# Swapping residues in a minibinder against a Thorarchaeota GTP-binding protein

The starting design is a 63-residue minibinder that lays two helices against a largely helical site on a GTP-binding protein from Candidatus Thorarchaeota. Every structure and binding effect described here comes from computation, not measurement.

Target: MSSRPDTYRILVAGDEELGFSFCEKLLNKKLADPRELAKKSLERPWPKDEWVKHTTIMKNGIIFTLELDLELHGPWVWELYNALEPRDYFRRFTGIVLCADPTRVNLPSELSNFLDSANIHVGHPLPTIMIVDRSSRLMKGQTEALREIAKTLSVPVFFIKLSTGENIDESFKSLAMEVHQRATVQ

Starting design: MKTKEEYKELFKKLVEITRKNQKEMSDRDKAQAIQILNEVDDDYLESFGDESLADDVDLEEFL

Modelled complex:
């Protein structure tokens, strides 16, 4: 019996600090300091940090084991890949975790422009979730404003809690289910 | 498939983008830029068995 997990590449984008913390909590491990990783990348062979989440989902009574490769990219990674292969960047991914920073003045237009670019290059929307780190300090009305942004973008929003891990696994499994469903189209 | 000259020009272009913008790049952006440059160089070395594209560039300048 041949058994190979379904493997998907997930872009984690937007607020870098939220994205990094989300990945550390999701993977339940401390991830490498970017400066230490860069220094080690000057050596051969290249050291690699493994950003792979294994998860299970159930669809129609069947359990699937998925392997999801997480890639947290800052905005300059996008610019470098545009110089390389401008139309291929987003085609590498089957899903997106969009990390929203509610303090950004132009958040709705920034998120919309990012998703529009992905849609144009791929030719269709990618499965996407939006995450927001909730705290006791979210301003009155910010939760509803963020829900309206997510609704306008047609993506589900999850309010997570980095301190406790609340909603982190649930949000990611929601994305994994949609990614798998799109890949199996039936 | 890229020629030797296309690889050299691509590598040079990526270095220039990184050098020009490094003050605005986060530490993660810099680490990822170095990784991208290394991947291009590795592909070049596998394709041509020549000296590293990075021999004339001090990648540590970005740290």
């Amino acid at each position: 019996m041949s058994s190979r997990p379904d493997t998907y590449r997930i872009l984690v984008a937007g607020d870098e600090e939220l994205g990094f913390s989300f990945c550390e909590k999701l993977l339940n491990k401390k991830l490498a300091d970017p400066r230490e990783l860069a220094k080690k990348s000057l050596e051969r062979p290249w050291p690699k940090d493994e950003w792979v989440k294994h998860t299970t989902i159930m669809k129609n009574g069947i359990i699937f084991t998925l392997e999801l490769d997480l890639e947290l990219h800052g905005p300059w990674v996008w610019e470098l890949y545009n110089a390389l292969e401008p139309r291929d960047y987003f085609r590498r991914f089957t899903g997106i975790v969009l990390c929203a920073d509610p303090t950004r003045v132009n958040l709705p237009s920034e998120l919309s422009n990012f998703l529009d670019s992905a849609n144009i290059h791929v030719g269709h929307p990618l499965p996407t979730i939006m995450i927001v780190d909730r705290s006791s300090r979210l301003m009155k009305g910010q939760t509803e404003a963020l829900r309206e942004i997510a609704k306008t973008l047609s993506v589900p929003v999850f309010f997570i809690k980095l301190s406790t891990g609340e909603n982190i696994d649930e949000s990611f499994k929601s994305l994994a289910m949609e990614v798998h469903q799109r890949a199996t189209v039936q | 498939m890229k020629t030797k000259e296309e690889y050299k020009e691509l590598f040079k272009k990526l270095v220039e983008i990184t050098r020009k913008n490094q003050k605005e790049m986060s530490d993660r952006d810099k680490a990822q830029a170095i990784q991208i440059l290394n991947e291009v160089d590795d592909d070049y070395l596998e394709s041509f068995g020549d000296e590293s594209l990075a021999d004339d560039v001090d990648l540590e300048e970005f740290l």

On the binder's first helix, L10, K13, L14, I17 and N21 follow a hydrophobic strip formed by target W76, L80, A83 and L84. The second helix reaches that strip through I36, meets the target strand at L72 through R28 and Q32, and runs beside the target stretch from P34 to W46. Binder aspartates form salt bridges with target R35 and R44, and the binder's tail rests against target L42.

1. A33L lowers predicted affinity. Binder A33, on the second helix, only grazes target L80, and with leucine there the binder cannot be placed reliably. The space may suit only a small side chain, though there are no new contacts to confirm this. The starting sequence remains the working design.

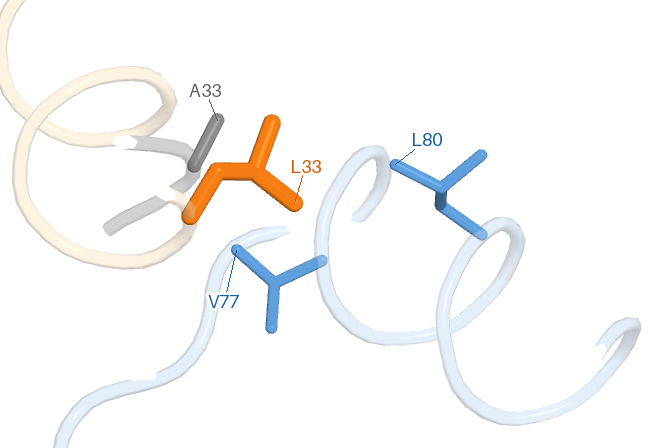
A33L is shown near target V77 and L80, with the old side chain in gray, the new one in orange and target residues in blue. In every panel, a dashed line is a polar contact in that particular model; the description keeps to bonds found in a majority of the models.

2. D29E raises predicted affinity. Early in the second helix, binder D29 touches target W76 and lies near the like charge of target E16. Glutamate keeps both neighbors, but also contacts target G74 and V77 and hydrogen bonds to the W76 backbone, so its extra methylene probably helps through reach. Elsewhere, binder E24 gains contact with target W76, while binder L14 leaves target L84 and binder Q32 loses its hydrogen bond to the target G74 backbone. The swap joins the working design.

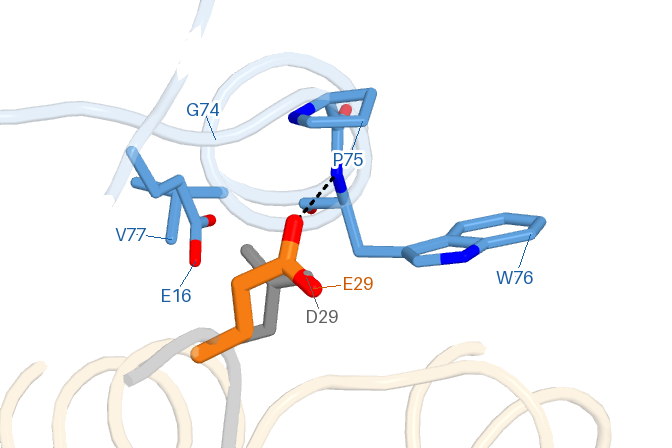
D29E is shown with target E16, G74, P75, W76 and V77.

3. With I17E, predicted affinity is much lower. Binder I17, on the first helix, lies against target L80, whereas the mutant has no dependable docked arrangement. A likely reason is the cost of pulling a carboxylate out of water and setting it against a leucine. I17 stays.

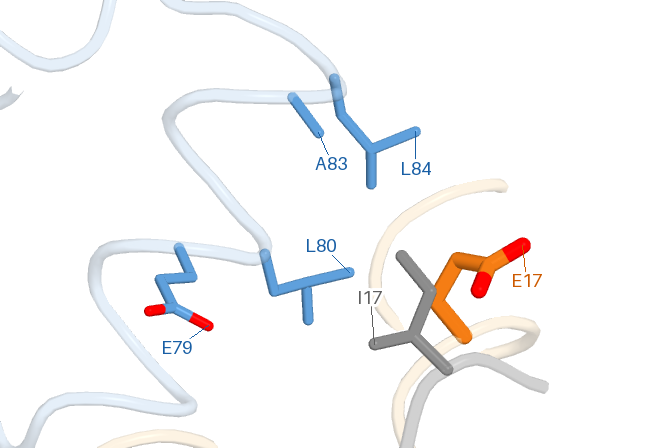
I17E is shown with target E79, L80, A83 and L84.

4. I36F gives lower predicted affinity. In the working design, I36 on the second helix contacts target L80 and Y81. Phenylalanine adds target V77 and L84, and binder L14 regains target L84, so the contacts do not explain the loss. Touching more residues need not mean fitting better, and the swap is dropped.

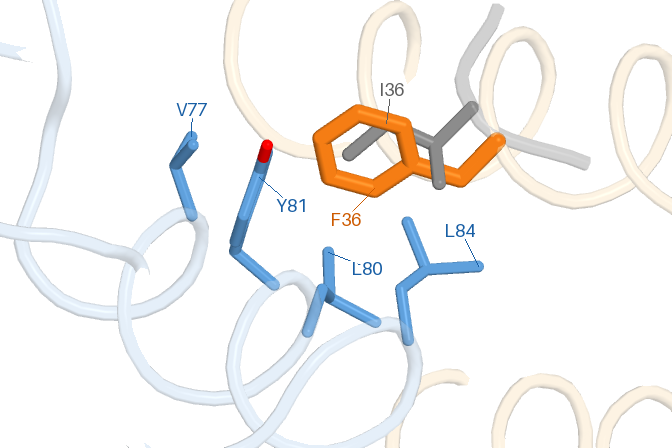
I36F appears beside target V77, L80, Y81 and L84.

5. Predicted affinity is higher with N38Q. Binder N38, late in the second helix, hydrogen bonds to target R44 and the backbone of target S41. The longer glutamine gives up those bonds but stays against R44, and it both touches and hydrogen bonds to target W46. Binder E39 now meets W46 too. Engaging this loop tryptophan seems worth the trade, and Q38 is carried forward with E29.

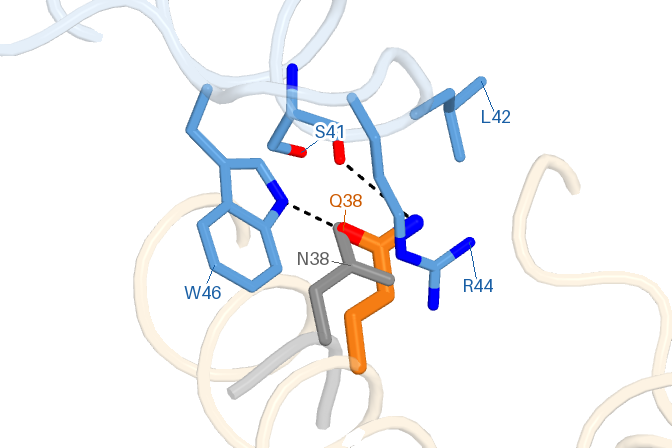
N38Q is shown with target S41, L42, R44 and W46.

6. Q35M leaves predicted affinity about the same. Binder Q35, midway along the second helix, rests against target W46. Methionine keeps that contact and extends to target L37 and S41, with no evident benefit. The position appears to accept a flexible side chain, whether polar or nonpolar, and the working design keeps Q35.

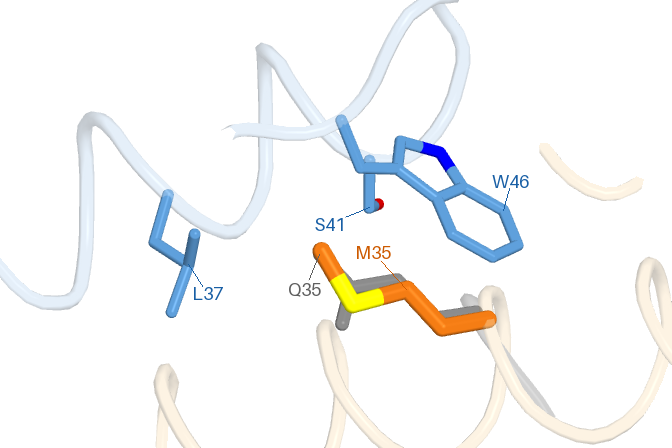
Q35M appears with target L37, S41 and W46.

7. E29W sharply lowers predicted affinity. Binder E29 fits against target G74, W76 and V77, where a target helix begins, but the mutant yields no trustworthy complex. Tryptophan is much bulkier than either acid tried here and its side chain cannot accept a backbone hydrogen bond as glutamate can, so both size and chemistry may count against it. E29 stays.

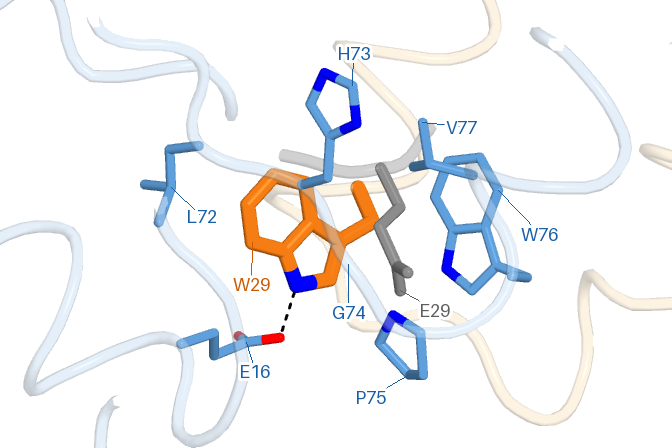
E29W is shown with target E16 and the segment from L72 to V77.

8. For Q32E, predicted affinity is far lower. Binder Q32, on the second helix, touches target V77 and hydrogen bonds to the backbone of target L72. Glutamate keeps the V77 contact but loses the bond. The two side chains have nearly the same shape, which points to chemistry: an amide can donate a hydrogen bond to a backbone carbonyl, while a carboxylate cannot and is costly to bury. The swap is discarded.

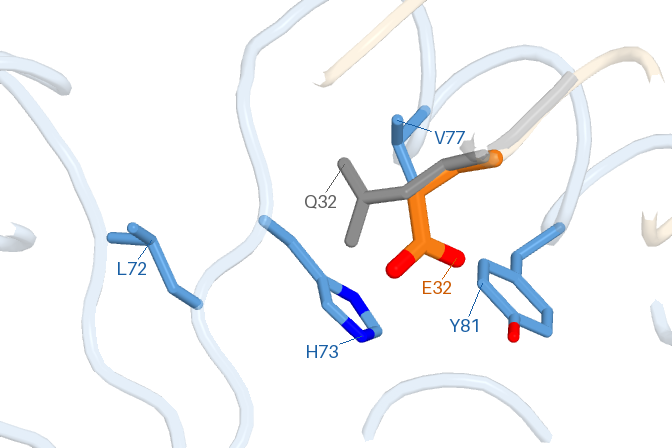
Q32E is shown with target L72, H73, V77 and Y81.

9. Q32K lowers predicted affinity, though less severely. Lysine also keeps target V77 and loses the bond to target L72. Binder R28 leaves target W51 and L72 for a salt bridge with target E17, and contacts shift around target P34 and L42. Although lysine can donate hydrogen bonds, neither charge replaces glutamine, suggesting that the site prefers a neutral amide. Q32 remains.

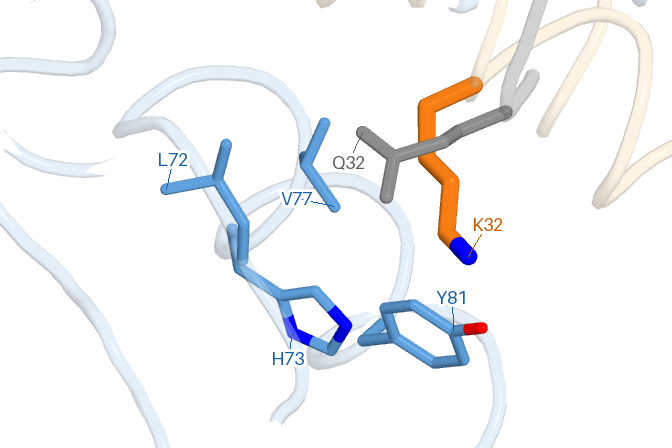
Q32K appears beside target L72, H73, V77 and Y81.

10. The mutant A33K+Q35W has much lower predicted affinity. Binder A33 skims target L80 and binder Q35 touches target W46, but with both enlarged no reliable binding position emerges. The earlier A33L result makes the lysine a suspect, yet the tryptophan is not tested alone and may contribute. Neither swap is kept.

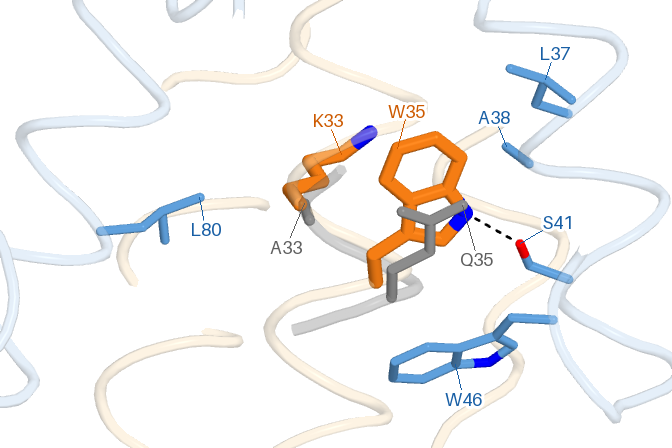
A33K+Q35W is shown with target L37, A38, S41, W46 and L80.

11. L14F+I36L makes predicted affinity far lower. Binder L14, on the first helix, contacts target L80. Phenylalanine adds target A83 and L84, while binder K13 loses A83. At binder position 36, leucine touches target L80 and Y81 just as isoleucine does. Altered shape may disturb how the helices share this strip, but the contacts do not settle the cause or single out either swap. Both are dropped.

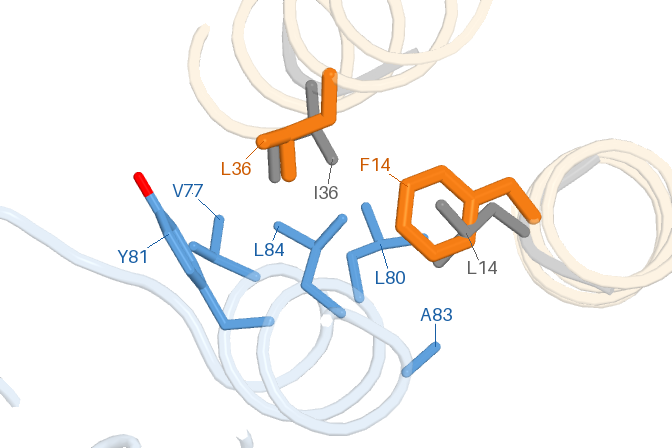
L14F+I36L is shown with target V77, L80, Y81, A83 and L84.

12. N21A+D27Y gives higher predicted affinity. On the binder's first helix, A21 keeps the asparagine's contact with target W76. At the start of the second, Y27 gives up the aspartate's salt bridge with target R35, still touches target P34 and R35, and adds target A38. A ring may cover this largely nonpolar patch better, and alanine may suit the tryptophan, but the credit cannot be divided. Both swaps enter the working design.

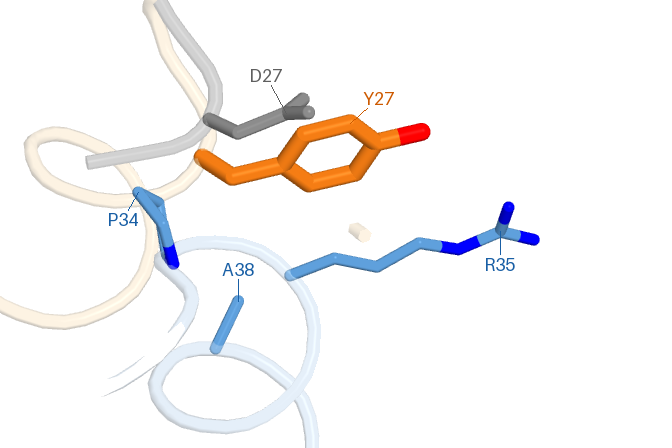
D27Y is shown with target P34, R35 and A38.

13. Predicted affinity is much lower with L14D. Binder L14 makes a hydrophobic contact with target L80, and the mutant cannot be docked with confidence. As with I17E, a charge facing the nonpolar strip is a plausible cause. L14 stays.

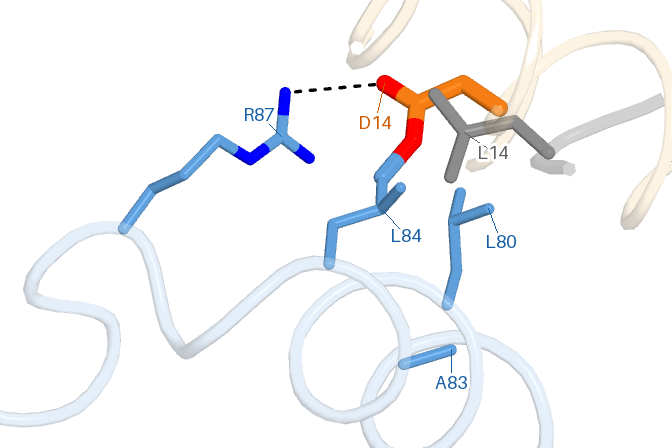
L14D appears with target L80, A83, L84 and R87.

14. R28Y greatly lowers predicted affinity. Binder R28, early in the second helix, contacts target E16, W51 and L72 and hydrogen bonds to the L72 backbone. Tyrosine keeps E16 but otherwise lies against target F20, P34 and L37. Other contacts rearrange too, and binder Q38 loses its hydrogen bond to target W46. The new packing apparently cannot replace arginine's hold on the strand, so R28 is retained.

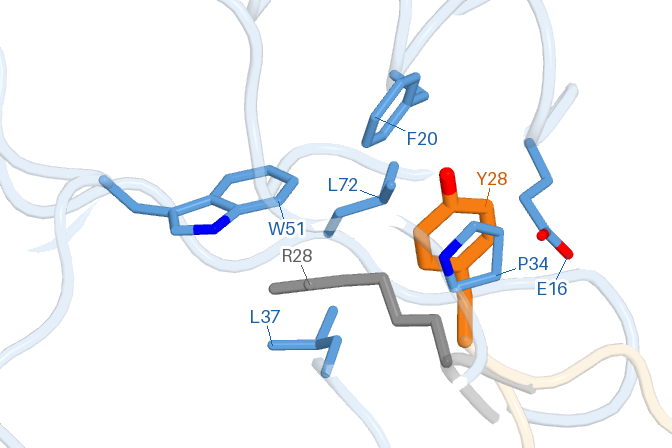
R28Y is shown with target E16, F20, P34, L37, W51 and L72.

15. With L14Y, predicted affinity is far lower. Binder L14 sits against target L80, but the tyrosine mutant has no credible placement to compare. Taken with aspartate, and less directly with the double mutant containing phenylalanine, this suggests that the position needs moderate size as well as nonpolar character. The working design is unchanged.

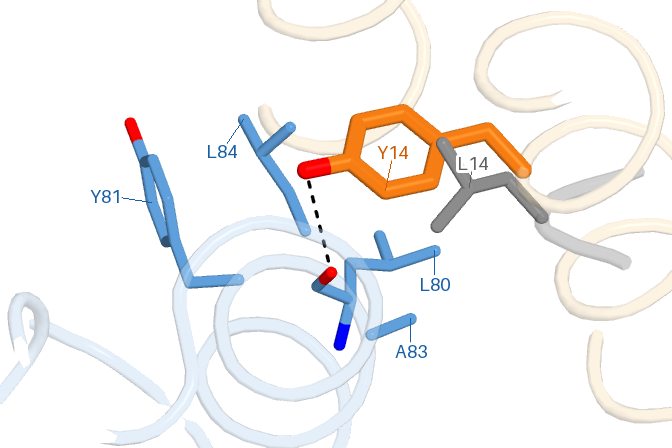
L14Y is shown with target L80, Y81, A83 and L84.

16. R28E results in much lower predicted affinity. Glutamate loses the arginine's contacts with target W51 and L72, including the backbone bond, and instead touches target P34 with its negative charge near target E16. Farther along, the binder's Q38 bond and E39 contact with target W46 disappear. Repulsion probably contributes, but losing the strand contact is common to both replacements here. R28 stays.

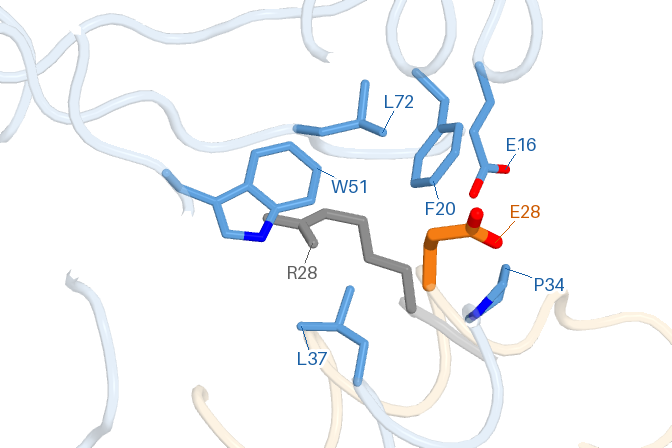
R28E appears with target E16, F20, P34, L37, W51 and L72.

17. For I34T+I36E, predicted affinity is far lower. On the second helix, binder I34 contacts target S41 and L42, and binder I36 contacts target L80 and Y81. The mutant gives no reliable complex. Making both hydrophobic contacts polar is the likely problem, though the share of each swap is unknown. Neither is kept.

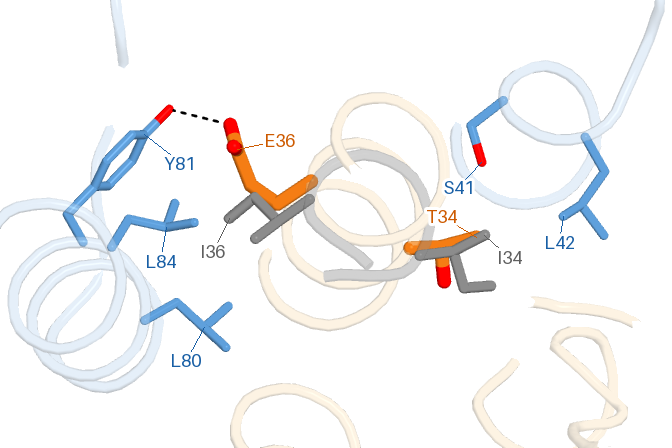
I34T+I36E is shown with target S41, L42, L80, Y81 and L84.

The best design overall carries N21A+D27Y+D29E+N38Q. Its predicted affinity is much higher than that of the starting design, and its interface is modelled with confidence.

Final design: MKTKEEYKELFKKLVEITRKAQKEMSYREKAQAIQILQEVDDDYLESFGDESLADDVDLEEFL

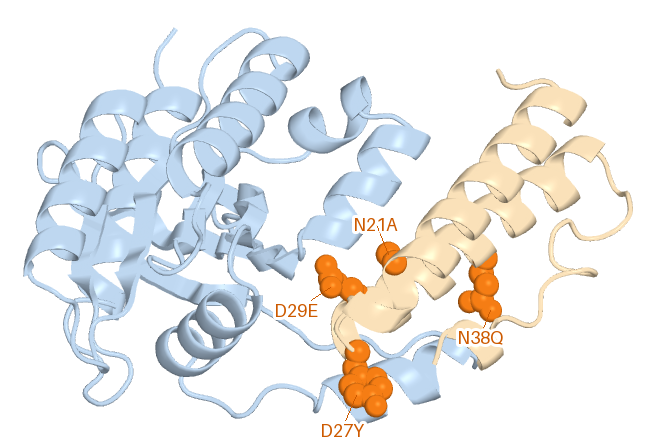
The whole final complex is shown with the target in pale blue, the binder in pale orange and the side chains that differ from the start as orange spheres.

Against this target, the predictions favor aliphatic side chains around target L80: leucine at binder position 14, isoleucine at 17 and 36, and a small alanine at 33. Beside that patch they favor well-placed hydrogen bonds, with binder R28 and Q32 holding the target L72 backbone, binder E29 reaching the target W76 backbone, and binder Q38 engaging target W46. Binder A21 and Y27, facing target W76 and the patch around target P34 respectively, are favored as a pair, while binder position 35 accepts glutamine or methionine.

The predictions argue against acids facing the hydrophobic strip, either charge at binder position 32, replacements that take position 28 off the target strand, and extra bulk at 14, 33 or 36 or a large ring at 29. They favor side chains whose length, shape and bonding groups match the site over ones that merely touch more of it.